# Reshaping a nanobody against a Rahnella LprI-domain protein

The target is a lysozyme inhibitor LprI N-terminal domain-containing protein from Rahnella. Every structure and binding outcome here is predicted rather than measured.

Target sequence: MKTFTAILSLALLTGTVHAEVCTQNEATAADLAIDNLSTWKAIYDNYTAYKQCDDGSIAEGNSEAIARMFADKWKETGKLQSLIDRDPTFEEYVLRHIDSTLDTDDLTQIAKLSSHSCPTRNKPFCSKLFAAVQAVEKQD

Starting nanobody: QLQLVESGGGLVQAGGSMRLSCAASGSPSTPESGWHRQAPGKQRELVAAIFGRLIVYDDSVKGRFTISRDNTKNTVYLQMNSLKVEDTAVYYCARIVLSDGLKIYWGQGTQVTVSS

Co-folded model of the target and the binder:
């Protein structure tokens, strides 16, 4: 039977329960996972497992993967929308990876796609994506 | 309400140059501006756009056309060099208003005709 709660009590033990800190093993795994982020589902699963490690070079790798999805696989944005609909906090994660580490050519392509190639059902997201690109441009 | 007025079109020989202007009045200023064109029998296509510091060109005009803006005059320009007959179209300026879900506001259009 389970439901036991003994594991829950570990939450009060330190460092347990909410992995707010990225461990060295998690950082290594997150870094290795970057090479496999070629679908929105993979990016989402990576977010759920390793968002606490999203800093430094890992964050740059996540940003590159997200930019590749938008710039090279724009047709997949409907799949992204489905994930956001189920987990709205994922939207903020995706949008904050539109940042100054991205190649200017990618930022330009994302601005073009979000403003001129956005399916009607995705327009609210495209507006936020375009705004994220514009925010990078204003950080001069 | 945002109002856009294009000027500068006309007839030019192939290899020539022309500059289009698009002055905006009304509504808060936005830096997101573009030029589109529509040739007879074709769909309207993006020619060039400015999104903040980012500039995009259609491949067919890259290296020949330059988009720029003068914020003090709220005016966007399209400098068109090395014009070809296939550049013949009605050119429309556009402004993108983010607060309205990326609504695009259009000018009335100006004819550019490139003769051989």
């Amino acid at each position: 039977m389970k439901t036991f709660t003994a594991i829950l009590s570990l939450a009060l033990l330190t460092g347990t329960v909410h992995a707010e800190v990225c461990t060295q093993n998690e950082a290594t795994a997150a870094d290795l996972a970057i090479d496999n982020l070629s679908t929105w589902k993979a990016i989402y699963d990576n977010y759920t497992a390793y968002k606490q490690c999203d800093d430094g070079s890992i964050a740059e790798g996540n940003s590159e993967a997200i930019a590749r999805m938008f710039a090279d696989k724009w047709k997949e944005t409907g799949k992204l929308q489905s994930l956001i609909d189920r987990d709205p906090t994922f939207e903020e994660y995706v949008l904050r990876h539109i940042d100054s580490t991205l190649d200017t050519d990618d930022l330009t392509q994302i601005a073009k796609l979000s403003s001129h190639s956005c399916p009607t059902r995705n327009k609210p997201f495209c507006s936020k994506l375009f705004a994220a690109v514009q925010a990078v441009e204003k950080q001069d | 309400q945002l109002q856009l007025v294009e000027s500068g079109g006309g007839l030019v020989q192939a290899g020539g140059s022309m500059r289009l202007s698009c002055a905006a009045s009304g509504s808060p200023s936005t830096p997101e501006s573009g030029w589109h064109r529509q040739a007879p029998g074709k769909q309207r296509e993006l020619v060039a756009a400015i999104f903040g510091r980012l500039i995009v060109y259609d491949d067919s005009v890259k290296g020949r056309f330059t988009i720029s803006r003068d914020n003090t005059k709220n005016t966007v320009y399209l400098q068109m060099n090395s014009l070809k007959v296939e550049d013949t179209a009605v050119y429309y300026c556009a402004r993108i208003v983010l607060s309205d879900g990326l609504k695009i506001y259009w000018g009335q259009g100006t004819q550019v005709t490139v003769s051989s």

Numbering runs sequentially along each chain, without an antibody scheme. The nanobody sits on a mostly helical surface. In its CDR2, Phe51 lies against target Ala111, Lys112, His116 and Phe130, Leu54 and Val56 meet target Thr108, and Arg53 forms salt bridges with target Glu137 and Asp140. In CDR3, Leu98 and Leu102 cover the area around target Ser127. CDR1 Glu32 rests on target Phe130 and Gln134, and framework Leu46 on target Lys112.

## 1. Glu32→Gln, Gly52→Tyr and Arg53→His

Predicted binding by this mutant trails that of the running best, the starting design. No reliable pose emerges. Histidine, short and mostly neutral, may fail to replace Arg53's salt bridges, but the other replacements could also be responsible.

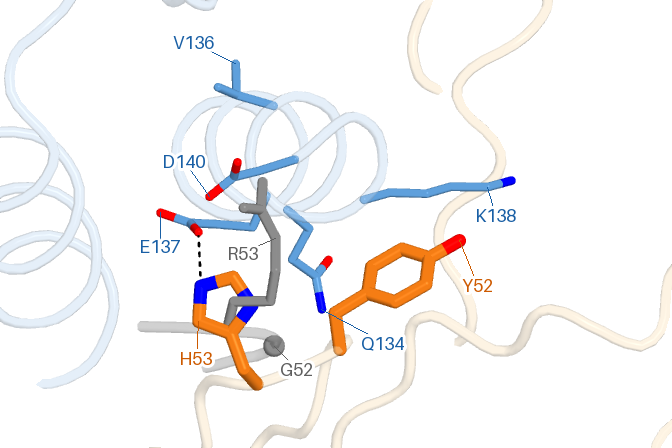
Arg53→His and Gly52→Tyr near target Gln134, Glu137 and Asp140, with old side chains gray, new ones orange and target residues blue. Throughout, dashed lines are the polar contacts of just the one model drawn; a bond that most other predictions lack is treated as absent in the text.

## 2. Val56→Ala

When Val56→Ala is modeled, the complex is stabilized. Valine rests on target Thr108, whereas alanine only grazes target Thr108 and Lys112. Reduced contact does not itself explain the gain, though a smaller side chain may let CDR2 settle better. Ala56 is carried forward.

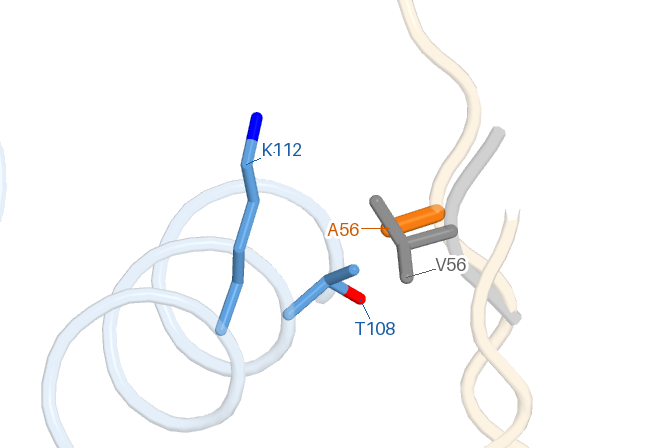
Val56→Ala beside target Thr108 and Lys112.

## 3. Gly52→Lys

Binding-wise, the Gly52→Lys mutant is predicted to be severely impaired. Glycine brushes target Glu137, yet an oppositely charged lysine leaves the nanobody without a dependable placement. The loop may need glycine's small size or backbone freedom.

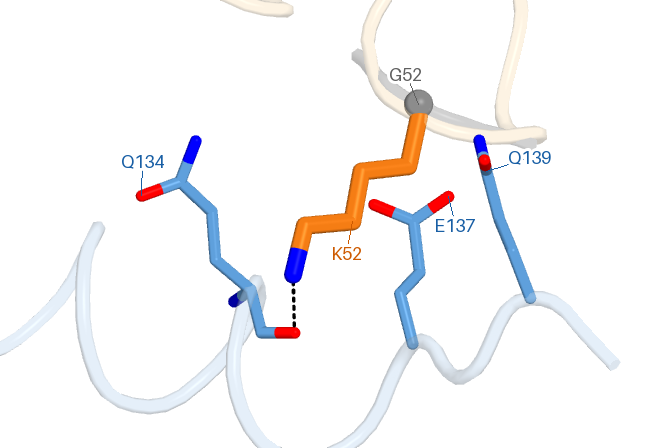
Gly52→Lys near target Gln134, Glu137 and Gln139.

## 4. Glu32→Val, Phe51→His and Leu102→Asn

Following these replacements, the complex shows much weaker predicted binding. All the original residues touch target Phe130, and the mutant's pose is uncertain. Polar groups at binder positions 51 and 102 probably suit that ring poorly, though no replacement is isolated.

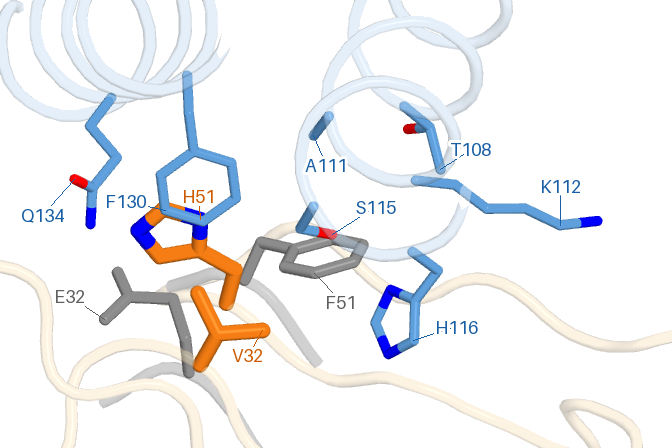
Phe51→His and Glu32→Val, laid onto the earlier pose, near target His116, Phe130 and Gln134.

## 5. Arg53→Lys

Computed binding by the Arg53→Lys mutant resembles that of the running best. Lysine keeps the hydrogen bond from the binder backbone to target Glu137, loses the one to that residue's backbone, and shifts the salt bridge to target Asp140. Either positive side chain seems to suit this acidic patch. Arg53 stays.

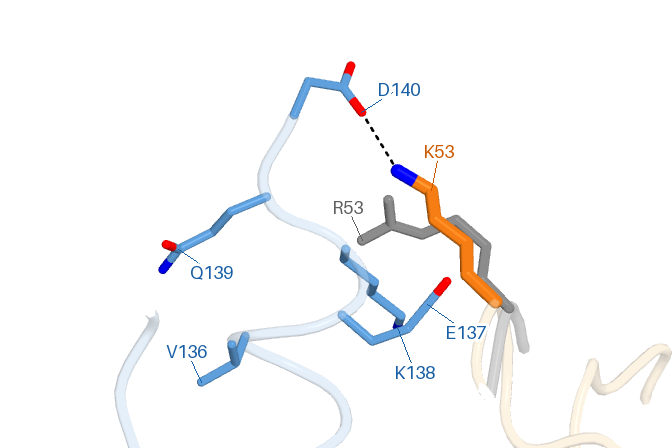
Arg53→Lys beside target Glu137 and Asp140.

## 6. Leu54→Trp, Ile96→Val and Leu98→Pro

When these replacements are modeled, the complex is strongly destabilized, with no trustworthy pose. Beforehand, Leu54 meets target Leu107 and Thr108, Ile96 meets target Ser115 and His116, and Leu98 meets target Ser127 and Ala131. Tryptophan's bulk, valine's shorter reach or proline's rigidity could each be at fault.

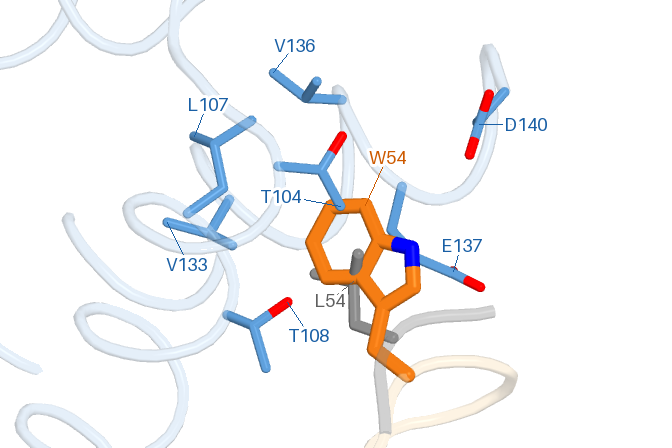
Leu54→Trp near target Leu107, Thr108 and Glu137.

## 7. Gly52→Pro, Arg53→Gln and Ile96→Leu

In binding terms, this mutant is expected to be greatly impaired. It cannot be placed with confidence. Proline restricts CDR2 and glutamine removes the charge facing target Glu137, both plausible causes, although Leu96 may contribute too.

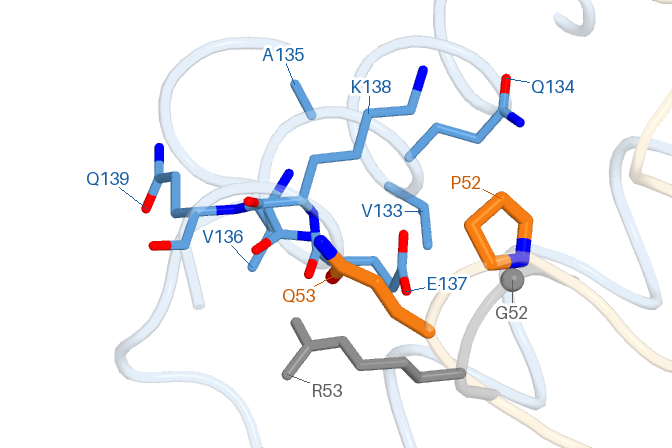
Arg53→Gln and Gly52→Pro, laid onto the earlier pose, near target Gln134 and Glu137.

## 8. Ile104→Phe

Following Ile104→Phe, the complex shows improved predicted binding. This CDR3 isoleucine scarcely reaches target Ser115 and His116, while phenylalanine lies against both. The larger, flat ring probably fills space at the interface. Phe104 joins Ala56 in the running best.

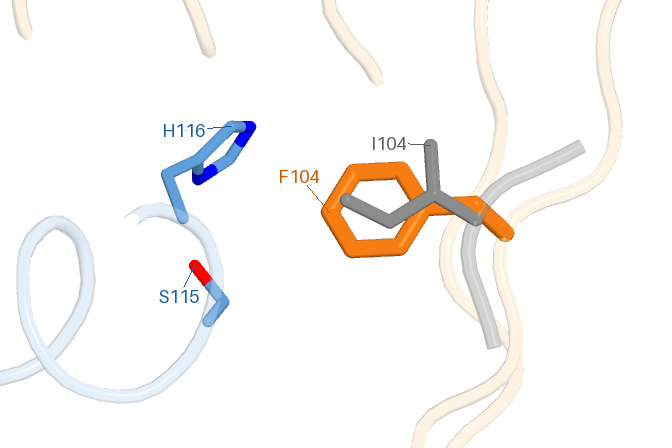
Ile104→Phe beside target Ser115 and His116.

## 9. Pro28→Val, Ile96→Tyr and Gly101→Leu

Predicted binding by this mutant surpasses that of the running best. Where Ile96 only skims target Ser115 and His116, tyrosine presses against His116 and hydrogen-bonds to it. Leu101 trades glycine's faint contacts for nonpolar packing against target Pro124, and neighboring binder Leu102 exchanges packing against target Ser127 for a backbone hydrogen bond.

Binder position 28 makes no lasting contact either way, so the CDR3 changes are the likelier contributors, though neither is tested alone. All three replacements are carried forward.

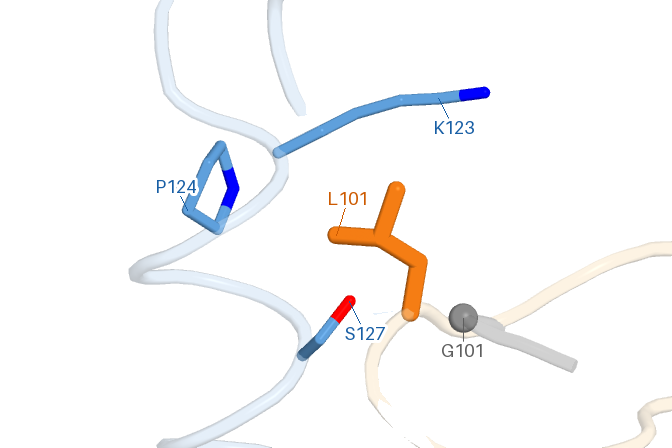
Gly101→Leu near target Lys123, Pro124 and Ser127.

## 10. Leu98→Asp

When Leu98→Asp is modeled, the complex is sharply destabilized. Leucine covers target Ser127 and Ala131, while aspartate yields no convincing pose. Burying a charge against these small, uncharged residues is probably costly.

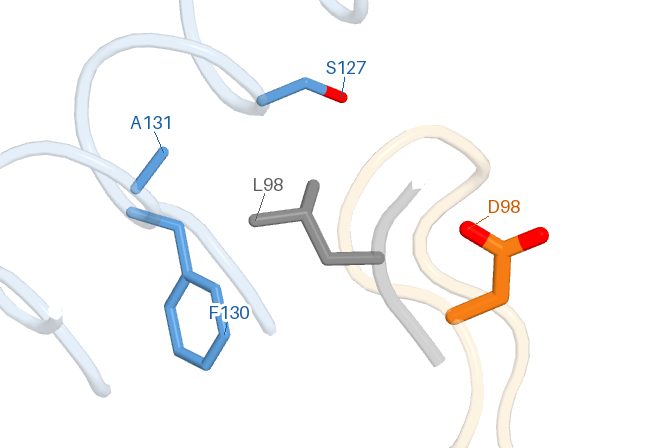
Leu98→Asp near target Ser127, Phe130 and Ala131.

## 11. Leu101→Asn

Binding-wise, the Leu101→Asn mutant is predicted to be heavily impaired. Asparagine gains a backbone hydrogen bond with target Ser127, but binder Leu102 loses its own, and the contact with target Pro124 disappears. Leucine's nonpolar packing may also help position the loop.

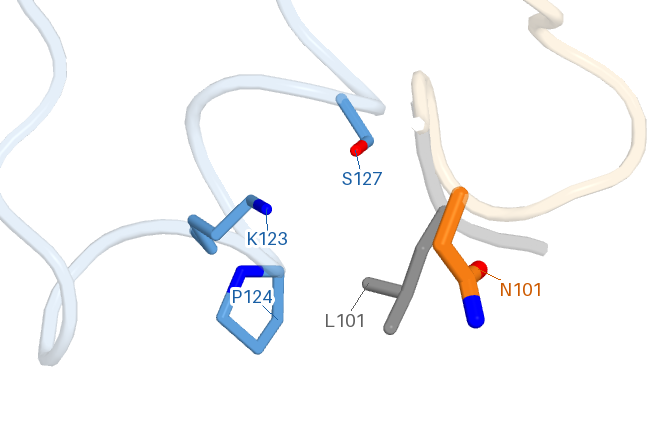
Leu101→Asn near target Pro124 and Ser127.

## 12. Tyr96→Ile, Leu101→Gly and Phe104→Ile

Following these reversions, the complex shows far poorer computed binding. The reverted positions lose their hold on target His116 and Pro124, and binder Leu102 loses its backbone hydrogen bond. Added packing by binder Leu98 and Leu102 does not compensate. Val28 remains, so it appears unable to sustain the earlier gains without these CDR3 side chains.

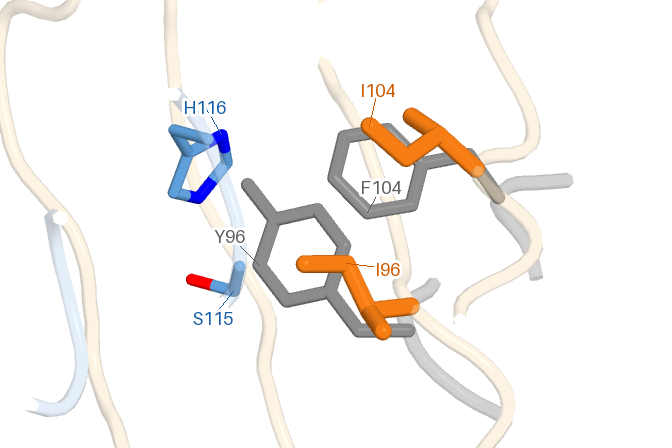
Tyr96→Ile and Phe104→Ile beside target Ser115 and His116.

## 13. Leu98→Tyr

Modeled binding by the Leu98→Tyr mutant falls behind that of the running best. Tyrosine still covers target Ser127 and Ala131, and binder Leu102 gains packing against that serine, so the contacts do not explain the decline. The ring may simply fit less well than leucine.

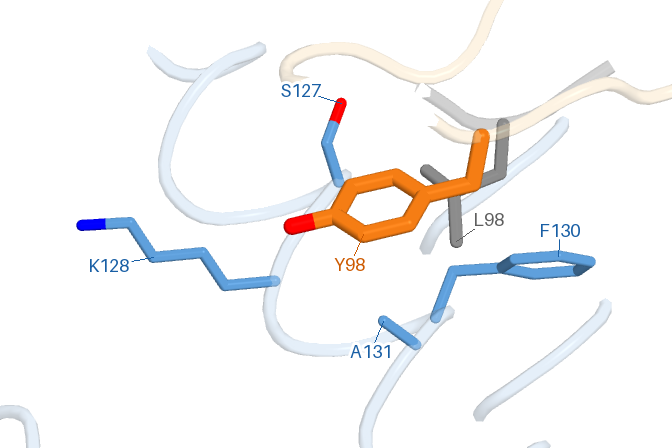
Leu98→Tyr near target Ser127 and Ala131.

## 14. Leu102→Gly

When Leu102→Gly is modeled, the complex is greatly destabilized. Leucine's contacts with target Ser115 and Phe130 vanish. Binder Tyr96 takes them up but abandons target His116, and binder Glu32 loses target Gln134. Leu102 thus seems to organize its neighbors as well as cover the target.

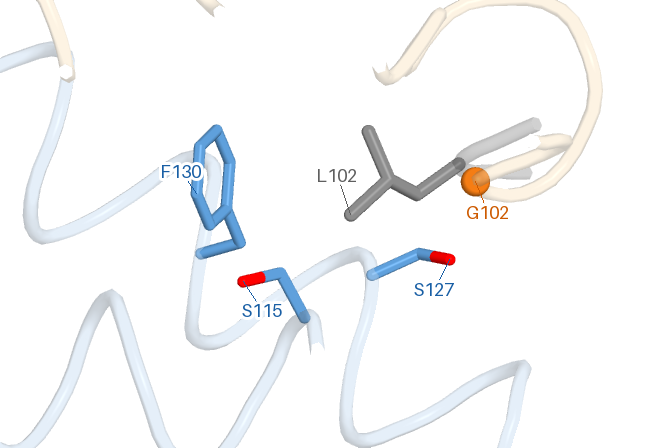
Leu102→Gly near target Ser115, Ser127 and Phe130.

## 15. Phe51→Leu

For binding, the Phe51→Leu mutant is predicted to be severely impaired. Phenylalanine spans target Ala111, Lys112, His116 and Phe130, whereas leucine gives no reliable pose. Hydrophobicity alone appears insufficient without the ring's breadth.

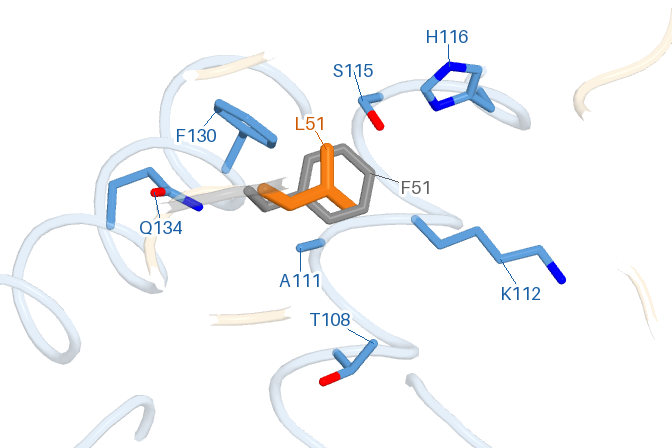
Phe51→Leu, laid onto the earlier pose, near target Ala111, Lys112, His116 and Phe130.

## The final design and what the target wants

The overall best is mutant 9, carrying Pro28→Val, Val56→Ala, Ile96→Tyr, Gly101→Leu and Ile104→Phe. Its predicted binding is far better than the starting design's, and its interface is modeled with confidence.

Final sequence: QLQLVESGGGLVQAGGSMRLSCAASGSVSTPESGWHRQAPGKQRELVAAIFGRLIAYDDSVKGRFTISRDNTKNTVYLQMNSLKVEDTAVYYCARYVLSDLLKFYWGQGTQVTVSS

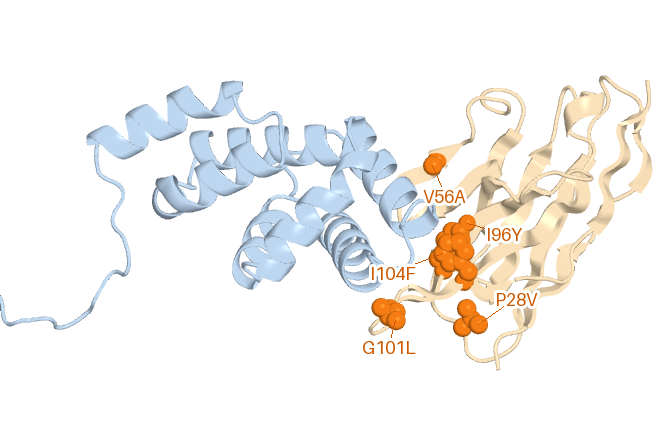
The final complex, with the target pale blue, the binder pale orange and side chains that differ from the start as orange spheres.

The predictions favor nonpolar cover for target Phe130, supplied by an aromatic Phe51 and by Leu102. Around target His116 they favor further rings, with Phe104 packing and Tyr96 adding a hydrogen bond, as framework His36 also does. Leucines suit binder position 98, against target Ser127 and Ala131, and position 101, against target Pro124. At binder position 53, arginine or lysine complements target Glu137 and Asp140, and at 56 alanine is preferred to valine. Binder Glu32 and Leu54 also make contacts, but neither is tested alone.

In the binder, the predictions argue against replacing Gly52, shrinking Phe51 or Leu102, placing aspartate or tyrosine at 98, and exchanging Leu101 for a polar side chain such as asparagine.